The target is a metal-binding protein from Methanobrevibacter.

Target sequence: MDNIDKVWDKLLKITNNLENMEAKIINIGTVETGMWTLLKCKYGCSNYGKSLGCPPYTPTADEMEKVLRCYDVGILLRTKDDMGTINKVVVDLEYFALDIEFFKAFALGAGRCKICERCNLSQCIHPKLHRPSMEACGIDVQTTAKNNGYNQMIGVENGEKFYYDYGLLLID

Starting minibinder: GPDRGEMPYDISRAGYPLGKALRALRREGDLERARELLERAWRIWREAAEKYDTDDEDFNEYVDLVRENIRAAFRELRERARQQ

Predicted starting complex, target first:
């Protein structure tokens, strides 16, 4: 049994068989970066420069491209409008993956960090829980999702719109 | 029968050998290793595709996407082999 299968089994356990989540094992070559994501963070987000999980403290798209070259495989996750669940699950999976010999495993979450009311920019006081989002690291989430068969960023359920939130576990 | 956890797993797990094959092919130049990994990815995909008979269009598009990704990697392998 491949260790990746054990990470998937853990995912099923902590999500009750993906009851409210979707997931796929992906080759990392499907993850796209783009320097344009910085514009959305810098000029479209009130948290730029206010959190260690946001630019300019996170990797640039060019830096993330180099990071991604260290990996071949990951798990892409999404939920309907539930960043908290994404962030909890992907961090739990990171620790499990580290425990079973995936020594480079690292979680990328969704949205801004909400652990502290005000971020301590000198040093994170929750380094075991805090992880940056995919977009904060220069990942083009929409293109990455589409490359893996997730064609829509917005869905409709019972006549109401919702947004998909994505996380990525870098594994090996 | 298939469920949300089983169907995505059965197809997407081909991504593991596919990712390793692309490293062997593009970064290491190990064409024999790349071939072995691509053959494994293909077997995984084929077994999963034969297992499910569904009219879910999104799932069927994803099955086709994974197939085409594996076939593209095989084409790249053949091209590199001709250049050696």
């Amino acid at each position: 049994m491949d260790n990746i299968d054990k990470v998937w089994d853990k995912l099923l356990k902590i999500t009750n068989n993906l009851e409210n989540m979707e997931a796929k094992i992906i080759n990392i070559g499907t993850v796209e970066t783009g320097m344009w994501t910085l514009l959305k963070c810098k000029y479209g987000c009130s948290n730029y420069g206010k959190s260690l999980g946001c630019p300019p403290y996170t990797p640039t798209a060019d830096e993330m491209e180099k990071v991604l070259r260290c990996y071949d495989v990951g798990i892409l996750l999404r939920t309907k409008d539930d960043m908290g669940t994404i962030n909890k699950v992907v961090v739990d999976l990171e620790y499990f993956a580290l425990d079973i010999e995936f020594f480079k495993a690292f979680a990328l979450g969704a949205g801004r960090c909400k652990i502290c009311e005000r971020c301590n920019l000198s040093q994170c006081i929750h380094p075991k829980l805090h992880r940056p989002s995919m977009e904060a690291c220069g990942i083009d989430v929409q293109t990455t999702a589409k490359n893996n068969g997730y064609n829509q960023m917005i869905g409709v359920e019972n006549g109401e719109k919702f947004y998909y939130d994505y996380g990525l576990l870098l594994i090996d | 029968g298939p469920d949300r956890g089983e169907m995505p797993y059965d197809i997407s797990r081909a991504g593991y050998p596919l990712g390793k094959a692309l490293r062997a092919l593009r970064r290491e130049g190990d064409l024999e290793r790349a071939r072995e990994l691509l053959e494994r990815a293909w077997r995984i995909w084929r077994e999963a595709a034969e297992k499910y008979d569904t009219d879910d269009e999104d799932f069927n598009e994803y099955v086709d996407l994974v197939r085409e990704n594996i076939r593209a990697a095989f084409r790249e392998l053949r091209e590199r082999a001709r250049q050696q």

Nothing was tested at the bench, so all structures and effects on binding are a model's predictions.

## Trial 1: Glu61

With aspartate in place of the binder's Glu61, computed binding was essentially unchanged, and the starting design remained the reference. Glu61, in helix 3, only grazed the target's Asn151. The shorter aspartate made no lasting contact, but there was apparently little to lose.

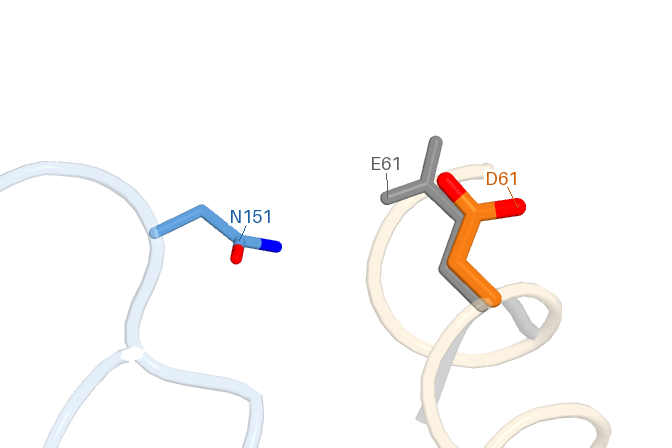
Aspartate (orange) in place of Glu61 (gray), with the target's Asn151 (blue). The close-ups each come from a single predicted structure, whose polar contacts are dashed; some don't hold up in repeat predictions, and the text doesn't count them.

## Trial 2: Ser12

Phenylalanine in place of Ser12 was predicted to bind far worse. From helix 1, the serine lay against the target's Lys24 and Ile25 and hydrogen-bonded to the Ile25 backbone. The variant could not be placed reliably, perhaps because a bulky ring without a hydroxyl suits such a close approach poorly.

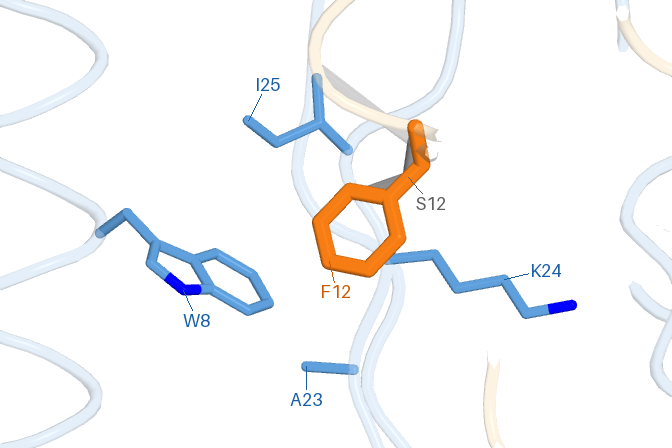
Phenylalanine in place of Ser12, with target Trp8, Ala23, Lys24 and Ile25.

## Trial 3: Arg13

Glutamate in place of Arg13 sent computed binding sharply down. The arginine merely brushed the target's Ile25, and the variant's position was uncertain, so contacts explain little. A negative charge may be unwelcome near the target's Asp5.

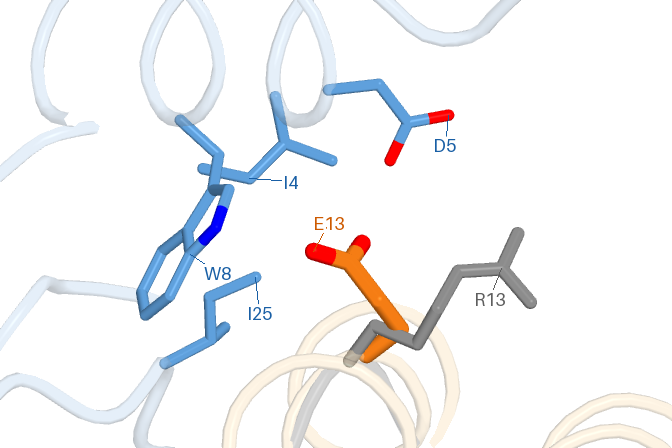
Glutamate in place of Arg13, overlaid on the reference pose, with target Ile4, Asp5, Trp8 and Ile25.

## Trial 4: Arg23 and Leu65

Valine in place of Arg23, with alanine in place of Leu65, scored far below the reference. Arg23 had formed a salt bridge to the target's Asp72 and a hydrogen bond to its Arg69 backbone, while Leu65 rested on its Asn148. No dependable complex emerged. Both swaps shortened contacting side chains, so either could be responsible.

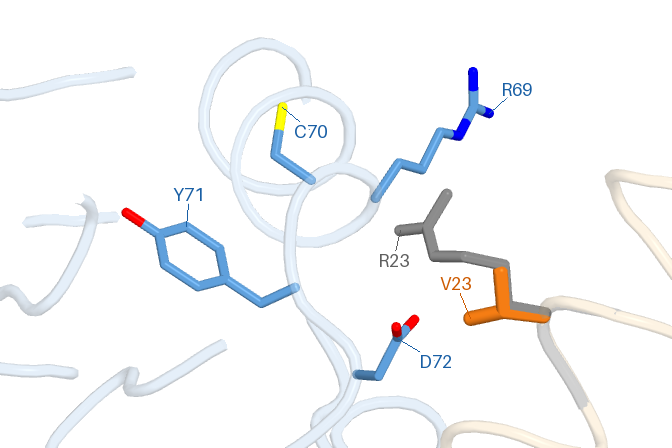
Valine in place of Arg23, overlaid on the reference pose, with target Arg69, Cys70, Tyr71 and Asp72.

## Trial 5: Ser12 and Arg13

Alanine in place of Ser12 and leucine in place of Arg13 together underperformed badly in silico. The binding geometry was left in doubt. Alanine is small but lacks serine's hydroxyl, and leucine lacks arginine's charge; either loss may have mattered.

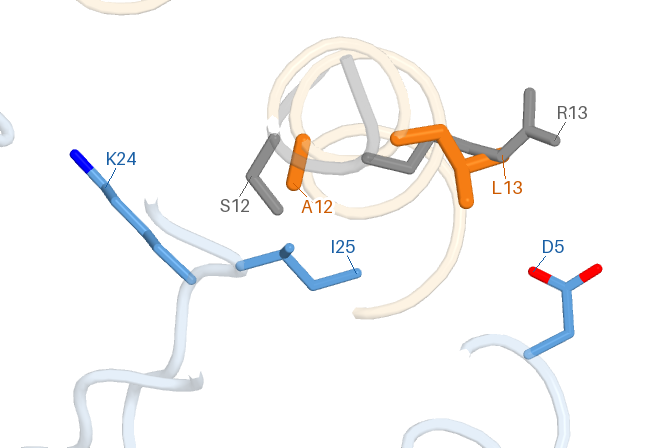
Alanine and leucine in place of Ser12 and Arg13, with target Asp5, Lys24 and Ile25.

## Trial 6: Tyr62

Isoleucine in place of Tyr62 was predicted to impair binding severely. The tyrosine, in helix 3, touched both Lys24 and Asn148 of the target. The variant found no convincing placement, possibly because a short, branched side chain could not span those residues.

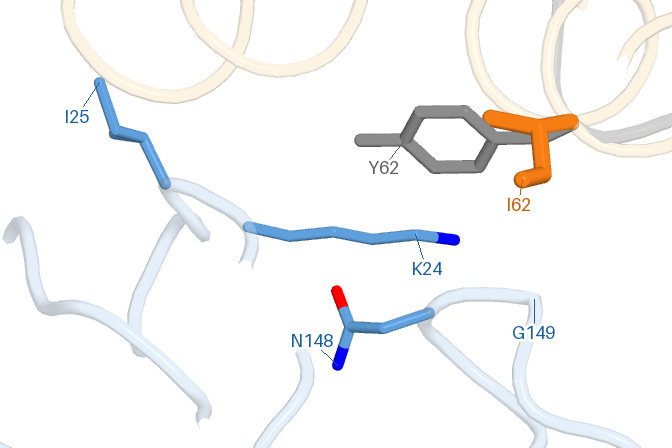
Isoleucine in place of Tyr62, with target Lys24, Ile25, Asn148 and Gly149.

## Trial 7: Tyr62

Glutamine in place of Tyr62 scored below the reference, though less drastically than isoleucine. It kept contact with the target's Lys24 and added a hydrogen bond to it, but lost Asn148. The new bond seemingly could not replace the tyrosine's broader coverage.

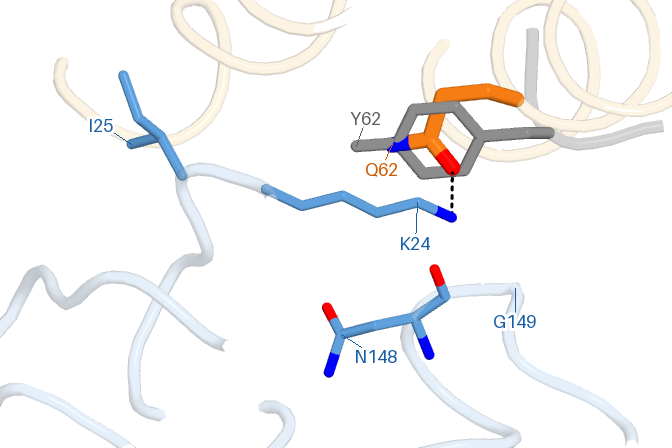
Glutamine in place of Tyr62, with target Lys24, Ile25, Asn148 and Gly149.

## Trial 8: Tyr9 and Arg23

With phenylalanine in place of Tyr9 and histidine in place of Arg23, computed binding went down. Phenylalanine still touched the target's Asp5, Trp8 and Ile25 but could not hydrogen-bond to Asp5. Histidine traded the Asp72 salt bridge for a hydrogen bond and lost the link to the target's Arg69 backbone. Both swaps gave up polar contacts, and their effects could not be separated.

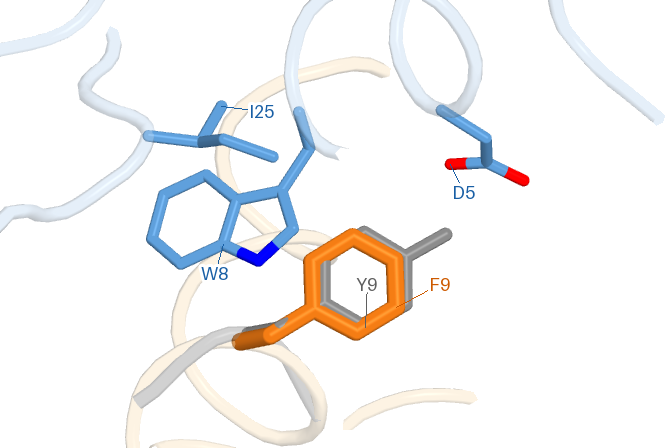
Phenylalanine in place of Tyr9, with target Asp5, Trp8 and Ile25.

## Trial 9: Gly19

Phenylalanine in place of Gly19 was predicted to bind much worse. The glycine sat just within reach of the target's Asn27 and Asp72, and the variant could not be positioned with any certainty. There was probably too little room for a ring.

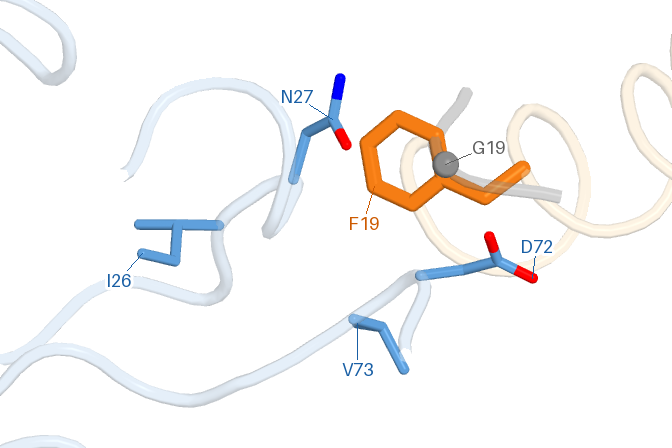
Phenylalanine in place of Gly19, with target Ile26, Asn27, Asp72 and Val73.

## Trial 10: Tyr16 and Lys20

Leucine in place of Tyr16, combined with tyrosine in place of Lys20, scored far below the reference. Leucine retained contact with the target's Ile4 and Val73. Tyr20 hydrogen-bonded to the target's Asp172, but lysine's salt bridges to Asp72 and Asp172 were gone. Elsewhere, binder Arg40 lost its salt bridge to Asp2, and binder Arg27 gained a bond to the target's Arg69 backbone. Lost charge pairing was a plausible cause, although neither swap was tested alone.

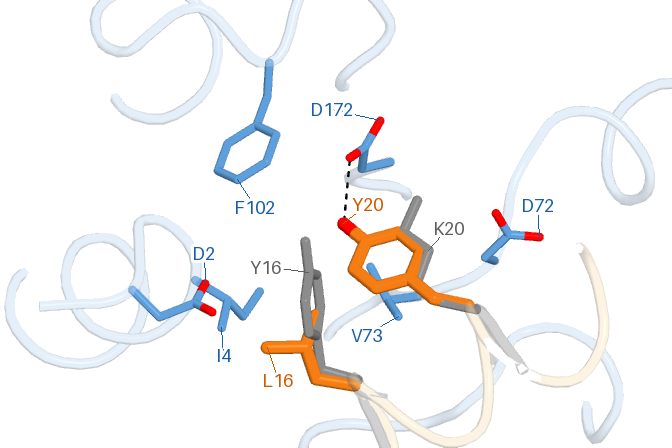
Leucine and tyrosine in place of Tyr16 and Lys20, with target Ile4, Asp72, Val73 and Asp172.

## Trial 11: Arg4

Glutamine in place of Arg4 left computed binding about level, and the swap was not kept. Arginine's faint contact with the target's Glu22 disappeared, suggesting that it had contributed little.

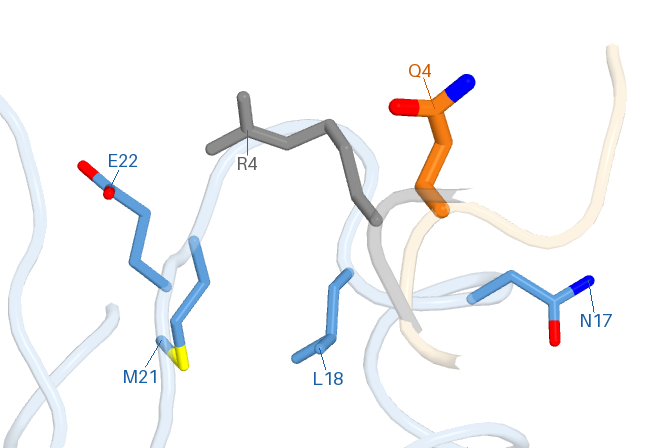
Glutamine in place of Arg4, with target Asn17, Leu18, Met21 and Glu22.

## Trial 12: Arg4 and Leu65

Leucine in place of Arg4 and tyrosine in place of Leu65 were together predicted to impair binding greatly. Leu4 stayed clear of the target. Tyr65 gave up leucine's contact with the target's Asn148 and instead met Asn147, hydrogen-bonding to its backbone. Since position 4 had tolerated glutamine, the tyrosine was the likelier cause, though this remained unproven.

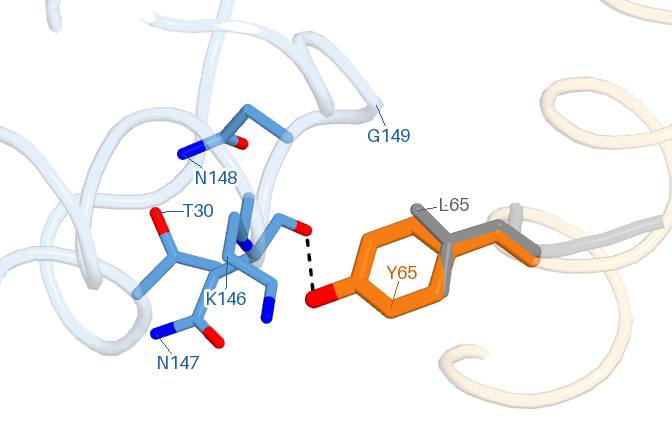
Tyrosine in place of Leu65, with target Thr30, Lys146, Asn147, Asn148 and Gly149.

## Trial 13: Arg40

Histidine in place of Arg40 performed about as well in silico as the starting design, which was still the reference. The salt bridge from helix 2 to the target's Asp2 vanished without replacement. It appeared dispensable, as exposed salt bridges often are.

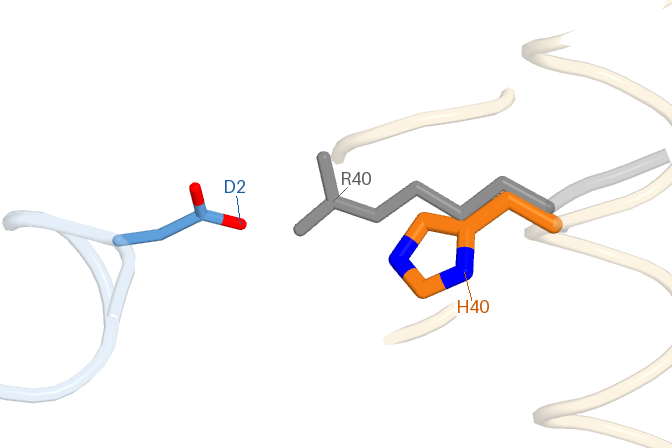
Histidine in place of Arg40, with target Asp2.

## Trial 14: Gly15

With glutamine in place of Gly15, computed binding went up, and this variant became the reference. Glycine had only skimmed the target's Ile26, Asn27 and Val73. Glutamine lay along Ile25 and Ile26 and hydrogen-bonded to Asn27. It probably filled unused space beside this strand while giving its amide a partner.

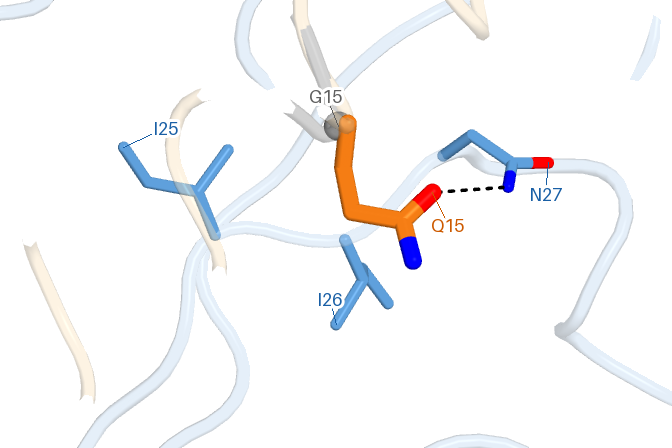
Glutamine in place of Gly15, with target Ile25, Ile26 and Asn27.

## Trial 15: Ser12 and Tyr16

Tyrosine in place of Ser12, with isoleucine in place of Tyr16, was predicted to bind far worse than the new reference. Tyr12 touched the target's Ile25 but lost Lys24 and the backbone hydrogen bond. Ile16 kept Ile4 while losing Met1 and Val73. Binder Arg27 gained a bond to the target's Arg69 backbone, but binder Arg23 lost its own, and Lys20 lost its bridge to Asp172. The two swaps may have shifted helix 1.

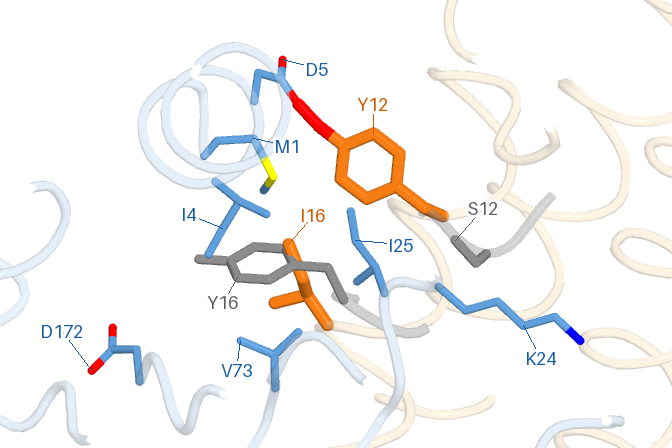
Tyrosine and isoleucine in place of Ser12 and Tyr16, with target Met1, Ile4, Lys24, Ile25 and Val73.

## Trial 16: Pro8 and Asn69

Threonine in place of Pro8 and glutamine in place of Asn69 outperformed the reference in silico, and both were carried forward alongside Gln15. Proline had hardly reached the target's Ala23 and Lys24, whereas threonine settled against Lys24. Asn69 had made no stable contact, but glutamine, one carbon longer, hydrogen-bonded to the target's Asn147 backbone. Binder Gln15 also gained a bond to the Asn27 backbone. Either swap, or both, could explain the gain.

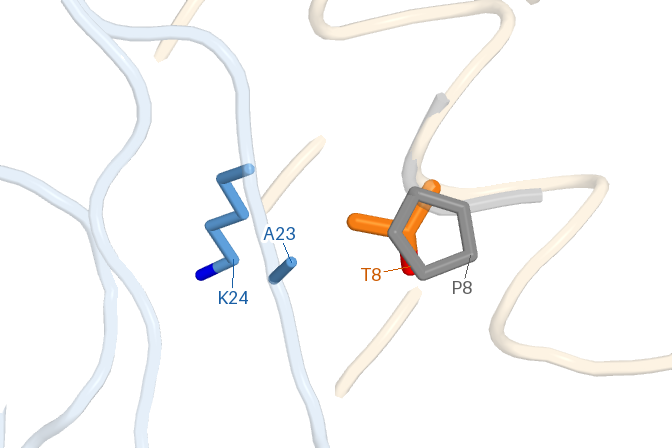
Threonine in place of Pro8, with target Ala23 and Lys24.

## Trial 17: Lys20 and Tyr62

Tyrosine in place of Lys20, with phenylalanine in place of Tyr62, scored below the reference. Tyr20 again exchanged two salt bridges for a hydrogen bond to the target's Asp172, and Phe62 kept Lys24 but lost Asn148. Binder Gln15 lost its bond to the Asn27 backbone, while binder Arg13 gained a salt bridge to Asp2. The losses apparently outweighed the gains, though neither swap could be singled out.

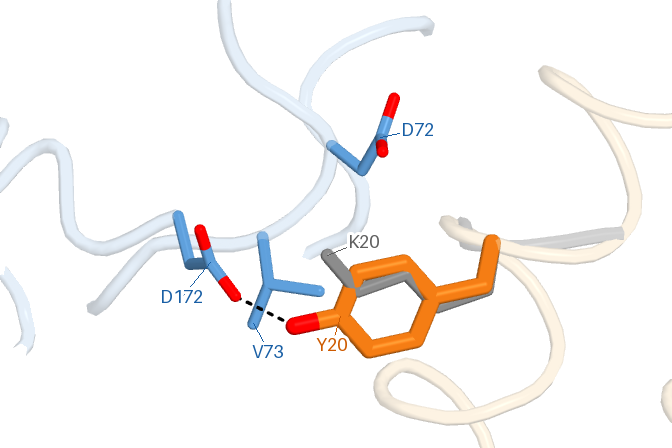
Tyrosine in place of Lys20, with target Asp72, Val73 and Asp172.

## What the predictions favor

The best design came from trial 16 and carried Thr8, Gln15 and Gln69. It was predicted to bind far better than the start, with a confidently modelled interface.

Final minibinder: GPDRGEMTYDISRAQYPLGKALRALRREGDLERARELLERAWRIWREAAEKYDTDDEDFNEYVDLVREQIRAAFRELRERARQQ

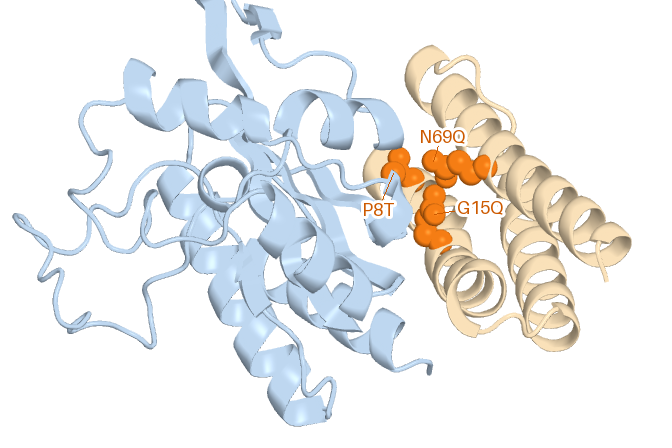
The final complex, with the target pale blue, the binder pale orange and the changed side chains as orange spheres.

Helix 1 carried most of the interface. Along the target's strand from Lys24 to Asn27, the predictions favor a small hydroxyl side chain at binder position 12, glutamine at 15 and an uncrowded position 19. They favor keeping Tyr9 and Tyr16, which covered hydrophobic residues and, in the final model, hydrogen-bonded to the target's Asp5 and Asp172. Positive charge suited the target's aspartates: Arg13 paired with Asp5, Lys20 with Asp72 and Asp172, and Arg23 with Asp72.

In helix 3, the predictions favor Tyr62 spanning the target's Lys24 and Asn148, with Leu65 also against Asn148. Gln69, reaching the Asn147 backbone, and Thr8 in helix 1 were supported only as a pair.

The predictions argue against rings at binder positions 12 and 19, an acid at 13, and replacing Tyr62. Removing the charge at 20 or 23 also looked unfavorable, though it was tried only alongside other swaps. Positions 4, 40 and 61 each tolerated a swap but offered no computed gain.